The target was a bacterial PBP domain-containing protein.

Target sequence: MKSIIATLFFIFFYTGSAVASEYIIIANESVQGDAISNNDAAQIFIGKKRAWENGDTIVPVTLTNGTTHENFLKEVVNKSPLQFKTYWKNVVFTGKGQALKNFDSESDLVSFVVNTKGAIGYISSNTQCSGAKILTIR

Starting minibinder sequence: SELEEIAFELLKEVREKFSDYSEDELDDVSELIRNFVGGGDGLITEEKAEEILREVKESIKDKSLEEVVDELYNKRQEYIREKAEEEQ

The two are predicted to dock like this:
């Protein structure tokens, strides 16, 4: 009796165990600080936050596809890849903003972030980001 | 109007073919289609908008929803770019 209850409880705990994030947020070294709230990251990637605290222009960049792209959008922006693509196309259609630059490869995204003041993007947690700083979500 | 009619027909086909997508996803695509009728920022003519919607409708059987979204957007942007180049 008690062992059966313990087994079911262990299964629930095991399935609810935290999984390490599959992505990291990276930014140009010009970006102040080393942390970002989930809300600020979301607002940046939907075009509603356009300047850093010091007044520098935010330059958000995305991946084109892949699991890292899907996970970032789901967890941070709360949008599927199709929703995100369609959202931005509607923003452009109505003159409310410009499309975000995107990259097929994580290395190209990293290179862009390293070389662009105010840039912010995301990559797999397994990818090297030499030259860019990591922003921790808090 | 002819533009409103083709937009409605395309909306119907999108919702029928892609009924396994979430309502939120289909609503976003529907907004994109409706923006052709609403004039958006006024950068394309009603004649061109109607042409684009008819072309997408004629080829929808062979496309994914993502391809439908891409075609709608890219055809509009191509027209705008070409018009801007001709006026220079």
């Amino acid at each position: 009796m008690k062992s059966i209850i313990a087994t079911l409880f262990f299964i629930f705990f095991y399935t609810g165990s935290a999984v390490a994030s599959e992505y990291i947020i990276i930014a140009n070294e010009s970006v102040q600080g080393d942390a970002i709230s989930n809300n600020d990251a979301a607002q940046i990637f939907i075009g509603k936050k356009r300047a850093w605290e010091n007044g520098d222009t935010i330059v958000p960049v995305t991946l084109t596809n892949g699991t890292t792209h899907e996970n970032f959008l789901k967890e941070v922006v709360n949008k599927s890849p199709l929703q995100f693509k369609t959202y931005w196309k509607n923003v452009v259609f109505t003159g409310k903003g410009q499309a975000l630059k995107n990259f097929d490869s994580e290395s190209d995204l990293v290179s862009f972030v390293v070389n662009t003041k105010g840039a912010i993007g995301y990559i797999s947690s397994n990818t090297q980001c030499s030259g860019a700083k990591i922003l921790t979500i808090r | 109007s002819e533009l409103e009619e083709i937009a409605f027909e395309l909306l119907k086909e999108v919702r029928e073919k892609f009924s396994d997508y979430s309502e939120d996803e289909l609503d976003d695509v529907s907004e994109l289609i409706r923006n052709f009728v609403g004039g958006g920022d006024g950068l394309i003519t009603e004649e061109k908008a109607e042409e684009i919607l008819r072309e997408v409708k004629e080829s929808i059987k062979d496309k994914s929803l993502e391809e439908v979204v891409d075609e709608l957007y890219n055809k509009r942007q191509e027209y705008i770019r070409e018009k801007a180049e001709e006026e220079q």

All structures and binding outcomes described here were computational predictions, and none was measured by experiment.

The first mutant carried E31D in helix 2 of the binder, where E31 rested against N90 of the target. When this mutation was put into the binder, predicted affinity held about level, and the starting design remained the baseline. D31 kept the negative charge but, being a methylene shorter, only grazed N90. The original contact therefore seemed to contribute little.

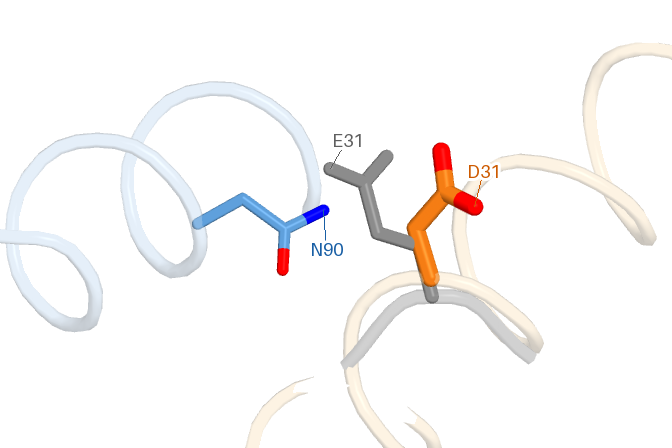
E31D beside target N90, with the old side chain in gray, the new one in orange and the target in blue. The close-ups each come from a single predicted structure, whose polar contacts are dashed; the discussion ignores those that don't recur across predictions.

The mutation I60L altered a binder loop residue that had no lasting contact with the target. Its effect was to boost predicted binding, and it entered the baseline. L60 also stayed clear of the target, but the interface shifted elsewhere. Binder L32 now lay against target T86, binder N35 met target T94, and binder D70 formed a salt bridge with target K89. Meanwhile target N90 lost its contact with E31 and its backbone hydrogen bonds involving D28 and L32. Leucine differs from isoleucine only in where it branches, so a change in internal packing may have adjusted how the helices were presented.

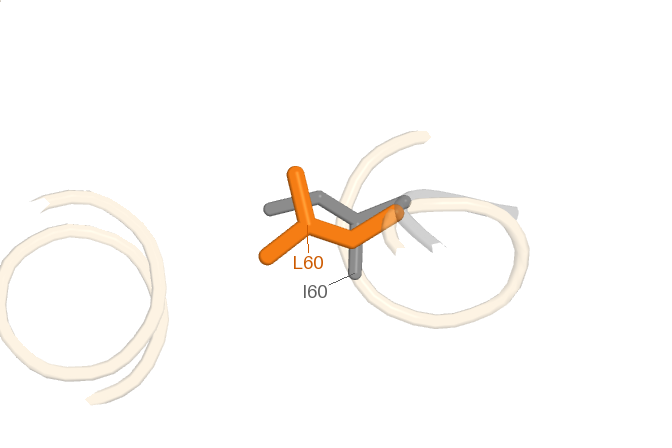
I60L, with no target residue near enough to be shown.

In helix 4 of the binder, E66D shortened a glutamate that both leaned on target K85 and formed a salt bridge with it. The mutation improved predicted affinity and was carried forward. D66 gave up the packing but preserved the salt bridge. Charge pairing was apparently what counted at this position, and the shorter, less flexible aspartate may have supplied it at a smaller cost in conformational freedom.

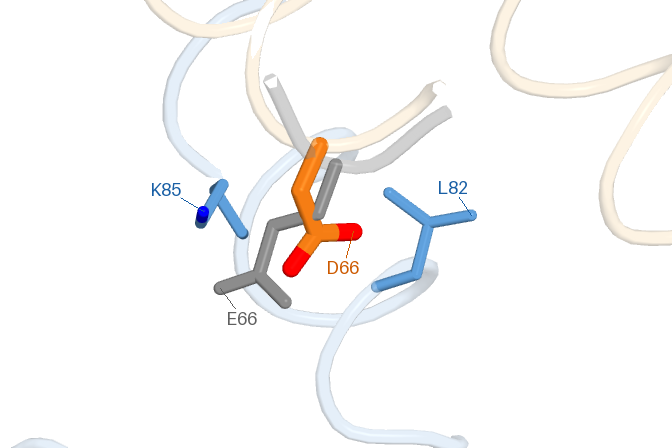
E66D with target L82 and K85.

Further along helix 4, Q77G removed a side chain that only brushed target V92 and F93. Following this mutation, predicted binding was greatly reduced, and the baseline kept Q77. The glycine made no sustained contact, and binder Y73 lost its hold on target F93. The contacts of L32 with target T86 and of N35 with target T94 also disappeared, while the earlier arrangement around N90 returned. Because glycine favors a helix poorly, the loss may have come more from loosening helix 4 than from giving up a marginal contact.

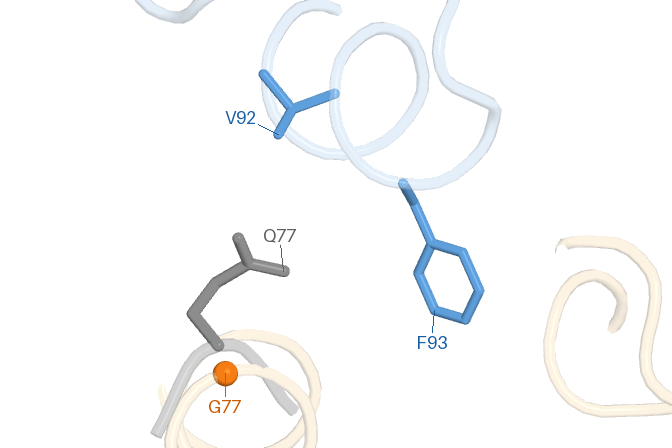
Q77G with target V92 and F93.

K57Y placed an aromatic ring in helix 3 of the binder, where the lysine had no regular contact with the target. This mutant was expected to bind much more weakly than the baseline and was set aside. Y57 did not engage the target either. Once more L32 left target T86, N35 left target T94 and the older N90 contacts reappeared, while binder D70 stopped packing against target K85. The effect was presumably transmitted through the binder's fold, although the contacts did not reveal how.

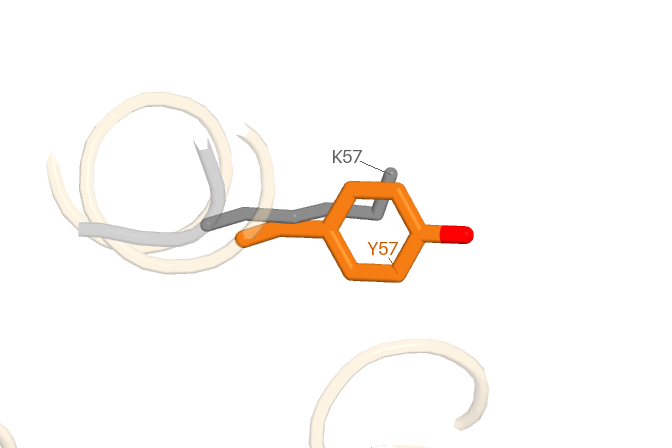
K57Y, with no target residue within drawing range.

The next mutant combined L26V/D41H/N74D. Binder L26 in helix 2 and N74 in helix 4 made no persistent target contacts, and the loop residue D41 lightly touched target V92 and F93. When binding was modelled, the result was a gain over the baseline, and all three mutations were adopted. V26 and D74 remained out of contact, whereas H41 packed against target T94 and hydrogen-bonded to the backbone of T94 and G95. Those residues lie where the target helix gives way to a loop, and the end of a helix commonly exposes carbonyl groups that suit a donor such as histidine better than a carboxylate. H41 was thus a plausible source of the gain, but no mutant separated it from its companions.

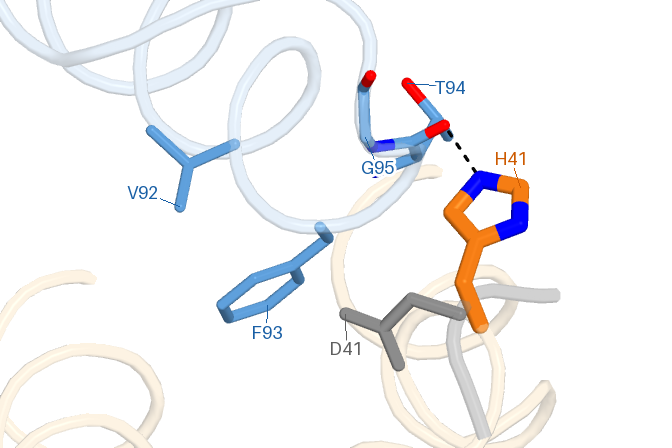
D41H with target V92, F93, T94 and G95.

L65F enlarged a residue of binder helix 4 that sat against target L82. With phenylalanine in this position, predicted affinity fell sharply, so the leucine was retained. F65 still touched L82, and binder V69 gained a contact with it as well. The contacts alone did not account for the loss. One possibility was that the rigid ring fitted poorly among its neighbors in the binder, even though it suited the hydrophobic character of L82.

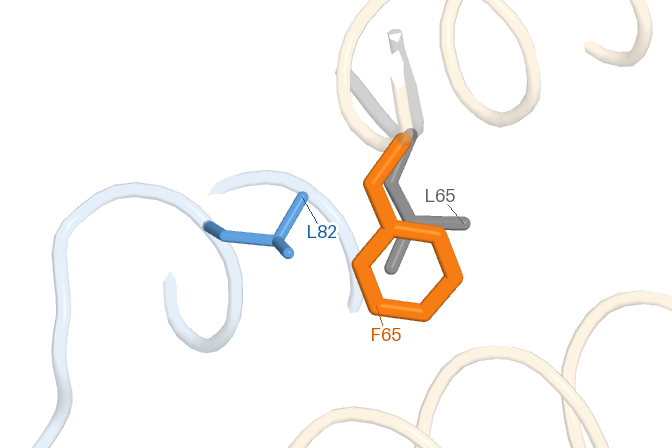
L65F beside target L82.

K57Y was then introduced into the current baseline, which now included L26V/D41H/N74D and in which K57 still lay clear of the target. The mutation again reduced predicted binding severely and was not kept. Y57 found no partner. Binder D28 lost a hydrogen bond to target Q83, L32 and N35 again withdrew from target T86 and T94, and N35 settled against target F93 as D28 and E31 returned to N90. A similar shift in two backgrounds suggested that tyrosine here disturbed the seating of helix 2 from a distance.

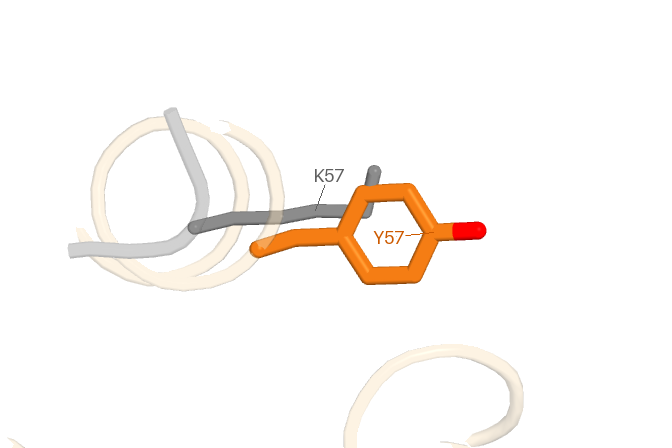
K57Y in the updated binder, with no target residue close enough to appear.

L43K exchanged a hydrophobic side chain for a charged one in a binder loop, at a position with no consistent target contact. It left predicted affinity essentially as it was, and the baseline was unchanged. K43 likewise formed no lasting contact. The position probably had enough access to solvent to accommodate a charge, without offering the lysine a partner.

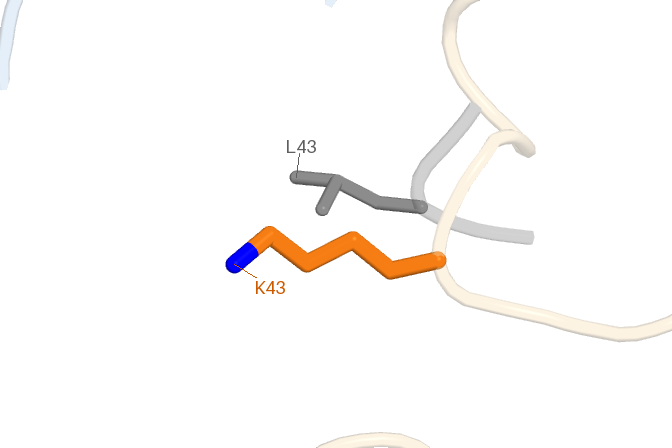
L43K, with no target residue nearby to display.

L32N made a polar substitution in binder helix 2, where the leucine nestled among target T86, K89, N90 and F93. Following the mutation, predicted binding was drastically reduced, and L32 stayed in the baseline. The mutant could not be placed reliably on the target, so no new contacts could be assigned. Asparagine is close to leucine in size, but its amide is costly to bury without hydrogen-bond partners. A surface formed partly by the F93 ring and the aliphatic stem of K89 probably called for a nonpolar side chain.

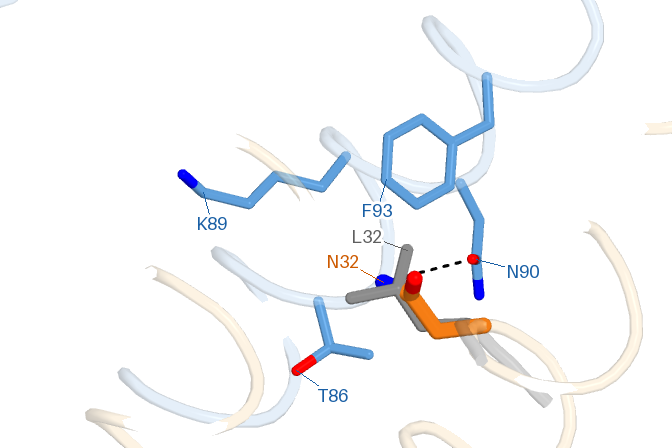
L32N with target T86, K89, N90 and F93.

One helical turn away, N35T replaced a binder asparagine that hydrogen-bonded to target N90 and lay against target T94. For this mutant, binding was expected to be far weaker than the baseline's, and it was discarded. No dependable bound arrangement emerged. Threonine is also polar, but its hydroxyl sits closer to the backbone and its branched side chain is less comfortable in a helix. It may have been unable to reproduce the reach and geometry of the amide.

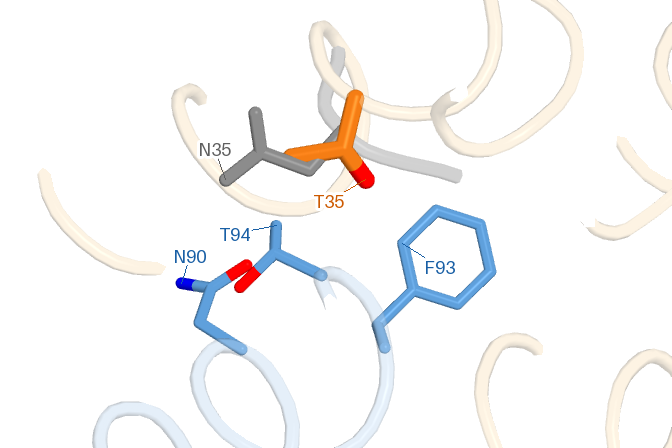
N35T with target N90, F93 and T94.

V69N changed a valine in binder helix 4 that packed against target K85 and K89. The computed result was a large loss relative to the baseline, which kept V69. Here too, the position of the binder on the target became uncertain. Although lysines end in a charge, their methylene chains offer a hydrophobic surface. Valine likely covered that surface in a way that a polar amide could not.

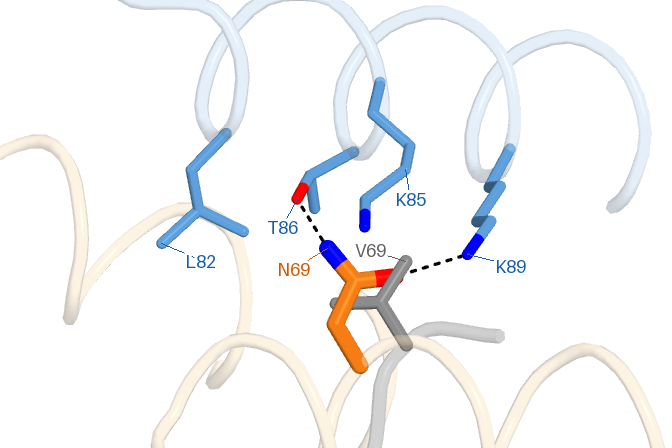
V69N with target L82, K85, T86 and K89.

Y21R/L32V/R76K altered three binder contacts at once. The loop residue Y21 rested on target L82, L32 occupied its site among target T86, K89, N90 and F93, and R76 in helix 4 lay against F93. When these mutations were put in together, predicted affinity dropped steeply, and none was carried forward. K76 still packed against F93, but R21 scarcely reached L82 and V32 only skimmed T86. Binder D28 lost target T86, and N35 lost both N90 and T94. New contacts of binder E25, L43 and D66 with target S80, F93 and L82, respectively, evidently did not compensate. Valine may have been too short to fill the site at position 32, but the blame could not be divided among the mutations.

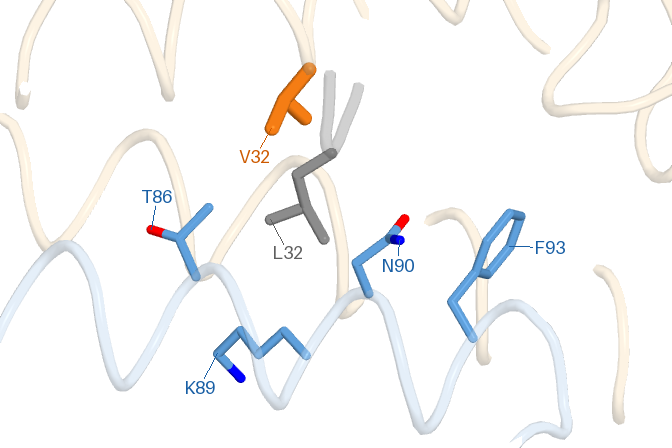
L32V with target T86, K89, N90 and F93.

L32F put an aromatic ring in place of the same binder leucine, with its contacts to target T86, K89, N90 and F93. The mutation left predicted binding about where it was, and the baseline retained leucine. F32 touched the same target residues. Binder V29 gained a contact with target L82, while D28 lost its packing on T86 and V69 lost its packing on K85. Together with the asparagine and valine mutants, this suggested that position 32 needed a hydrophobic side chain with at least the reach of leucine, and that further bulk brought no net benefit.

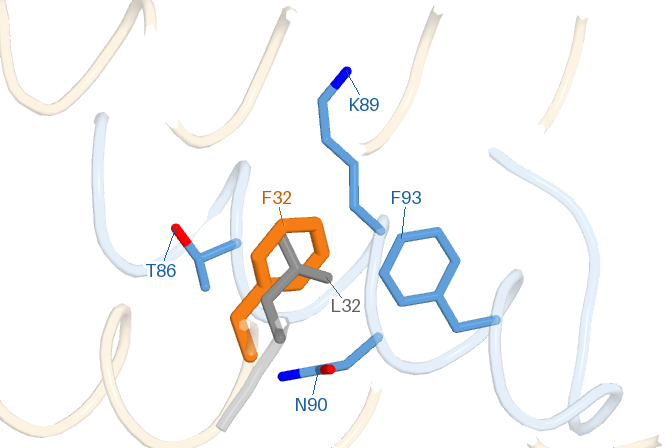
L32F with target T86, K89, N90 and F93.

In Y21M/E25Y/N35H, the mutations fell on the binder's helix 2 and the loop before it. Y21 had contacted target L82, E25 had hydrogen-bonded to target S80 while lying against L82 and Q83, and N35 had engaged target N90 and T94. The combination markedly weakened predicted affinity and was rejected. It gave no trustworthy model of the complex. Replacing both E25 and N35 with rings may have disrupted hydrogen bonds at separate points along the helix, which would agree with the sensitivity seen in N35T. The individual effects, including that of Y21M, remained unresolved.

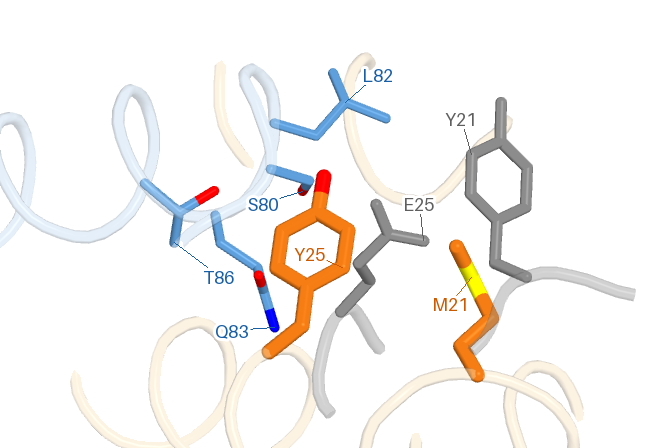
E25Y and Y21M with target S80, L82, Q83 and T86.

D70Y replaced an aspartate in binder helix 4 that formed salt bridges with target K85 and K89. Following this mutation, predicted binding was much reduced, and the baseline kept D70. The binding mode could no longer be determined with confidence. Tyrosine probably left the lysines without a shared countercharge while adding bulk where a small carboxylate had fitted.

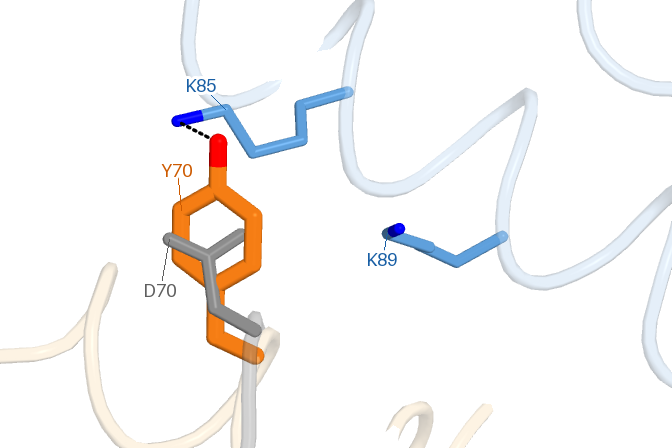
D70Y with target K85 and K89.

The best design overall was the starting binder with L26V/D41H/I60L/E66D/N74D. It was predicted to bind far better than the start, and its interface was modelled with confidence.

Final sequence: SELEEIAFELLKEVREKFSDYSEDEVDDVSELIRNFVGGGHGLITEEKAEEILREVKESLKDKSLDEVVDELYDKRQEYIREKAEEEQ

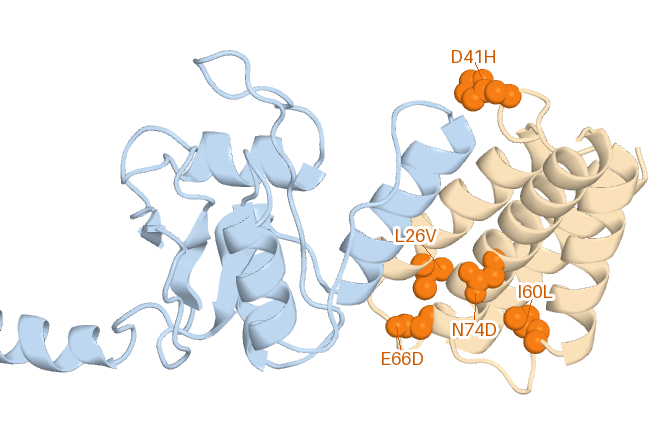
The whole final complex, with the target in pale blue, the binder in pale orange and the side chains that differ from the start as orange spheres.

The predictions favored a binder that laid helices 2 and 4 along the target helix and its flanking loops, from S80 to G95. At the center, they favored leucine or phenylalanine at binder position 32 against target T86, K89, N90 and F93, and a compact nonpolar V69 against the stems of target K85 and K89. The charges of those lysines were best met by aspartates, with D66 paired to K85 and D70 to both. Target L82 was covered by binder Y21 and L65, and target F93 by F36, Y73 and R76, although of these only L65 was tested alone. Polar contacts completed the interface: binder N35 bonded to target N90, E25 to S80, D28 to Q83, and H41 to the backbone of T94 and G95.

The predictions disfavored asparagine at binder position 32 or 69, threonine at 35, phenylalanine at 65 and tyrosine at 70. They also argued for care with residues that hardly met the target, preferring leucine at 60 and penalizing tyrosine at 57 and glycine at 77, probably because those positions helped to hold the binding helices in place.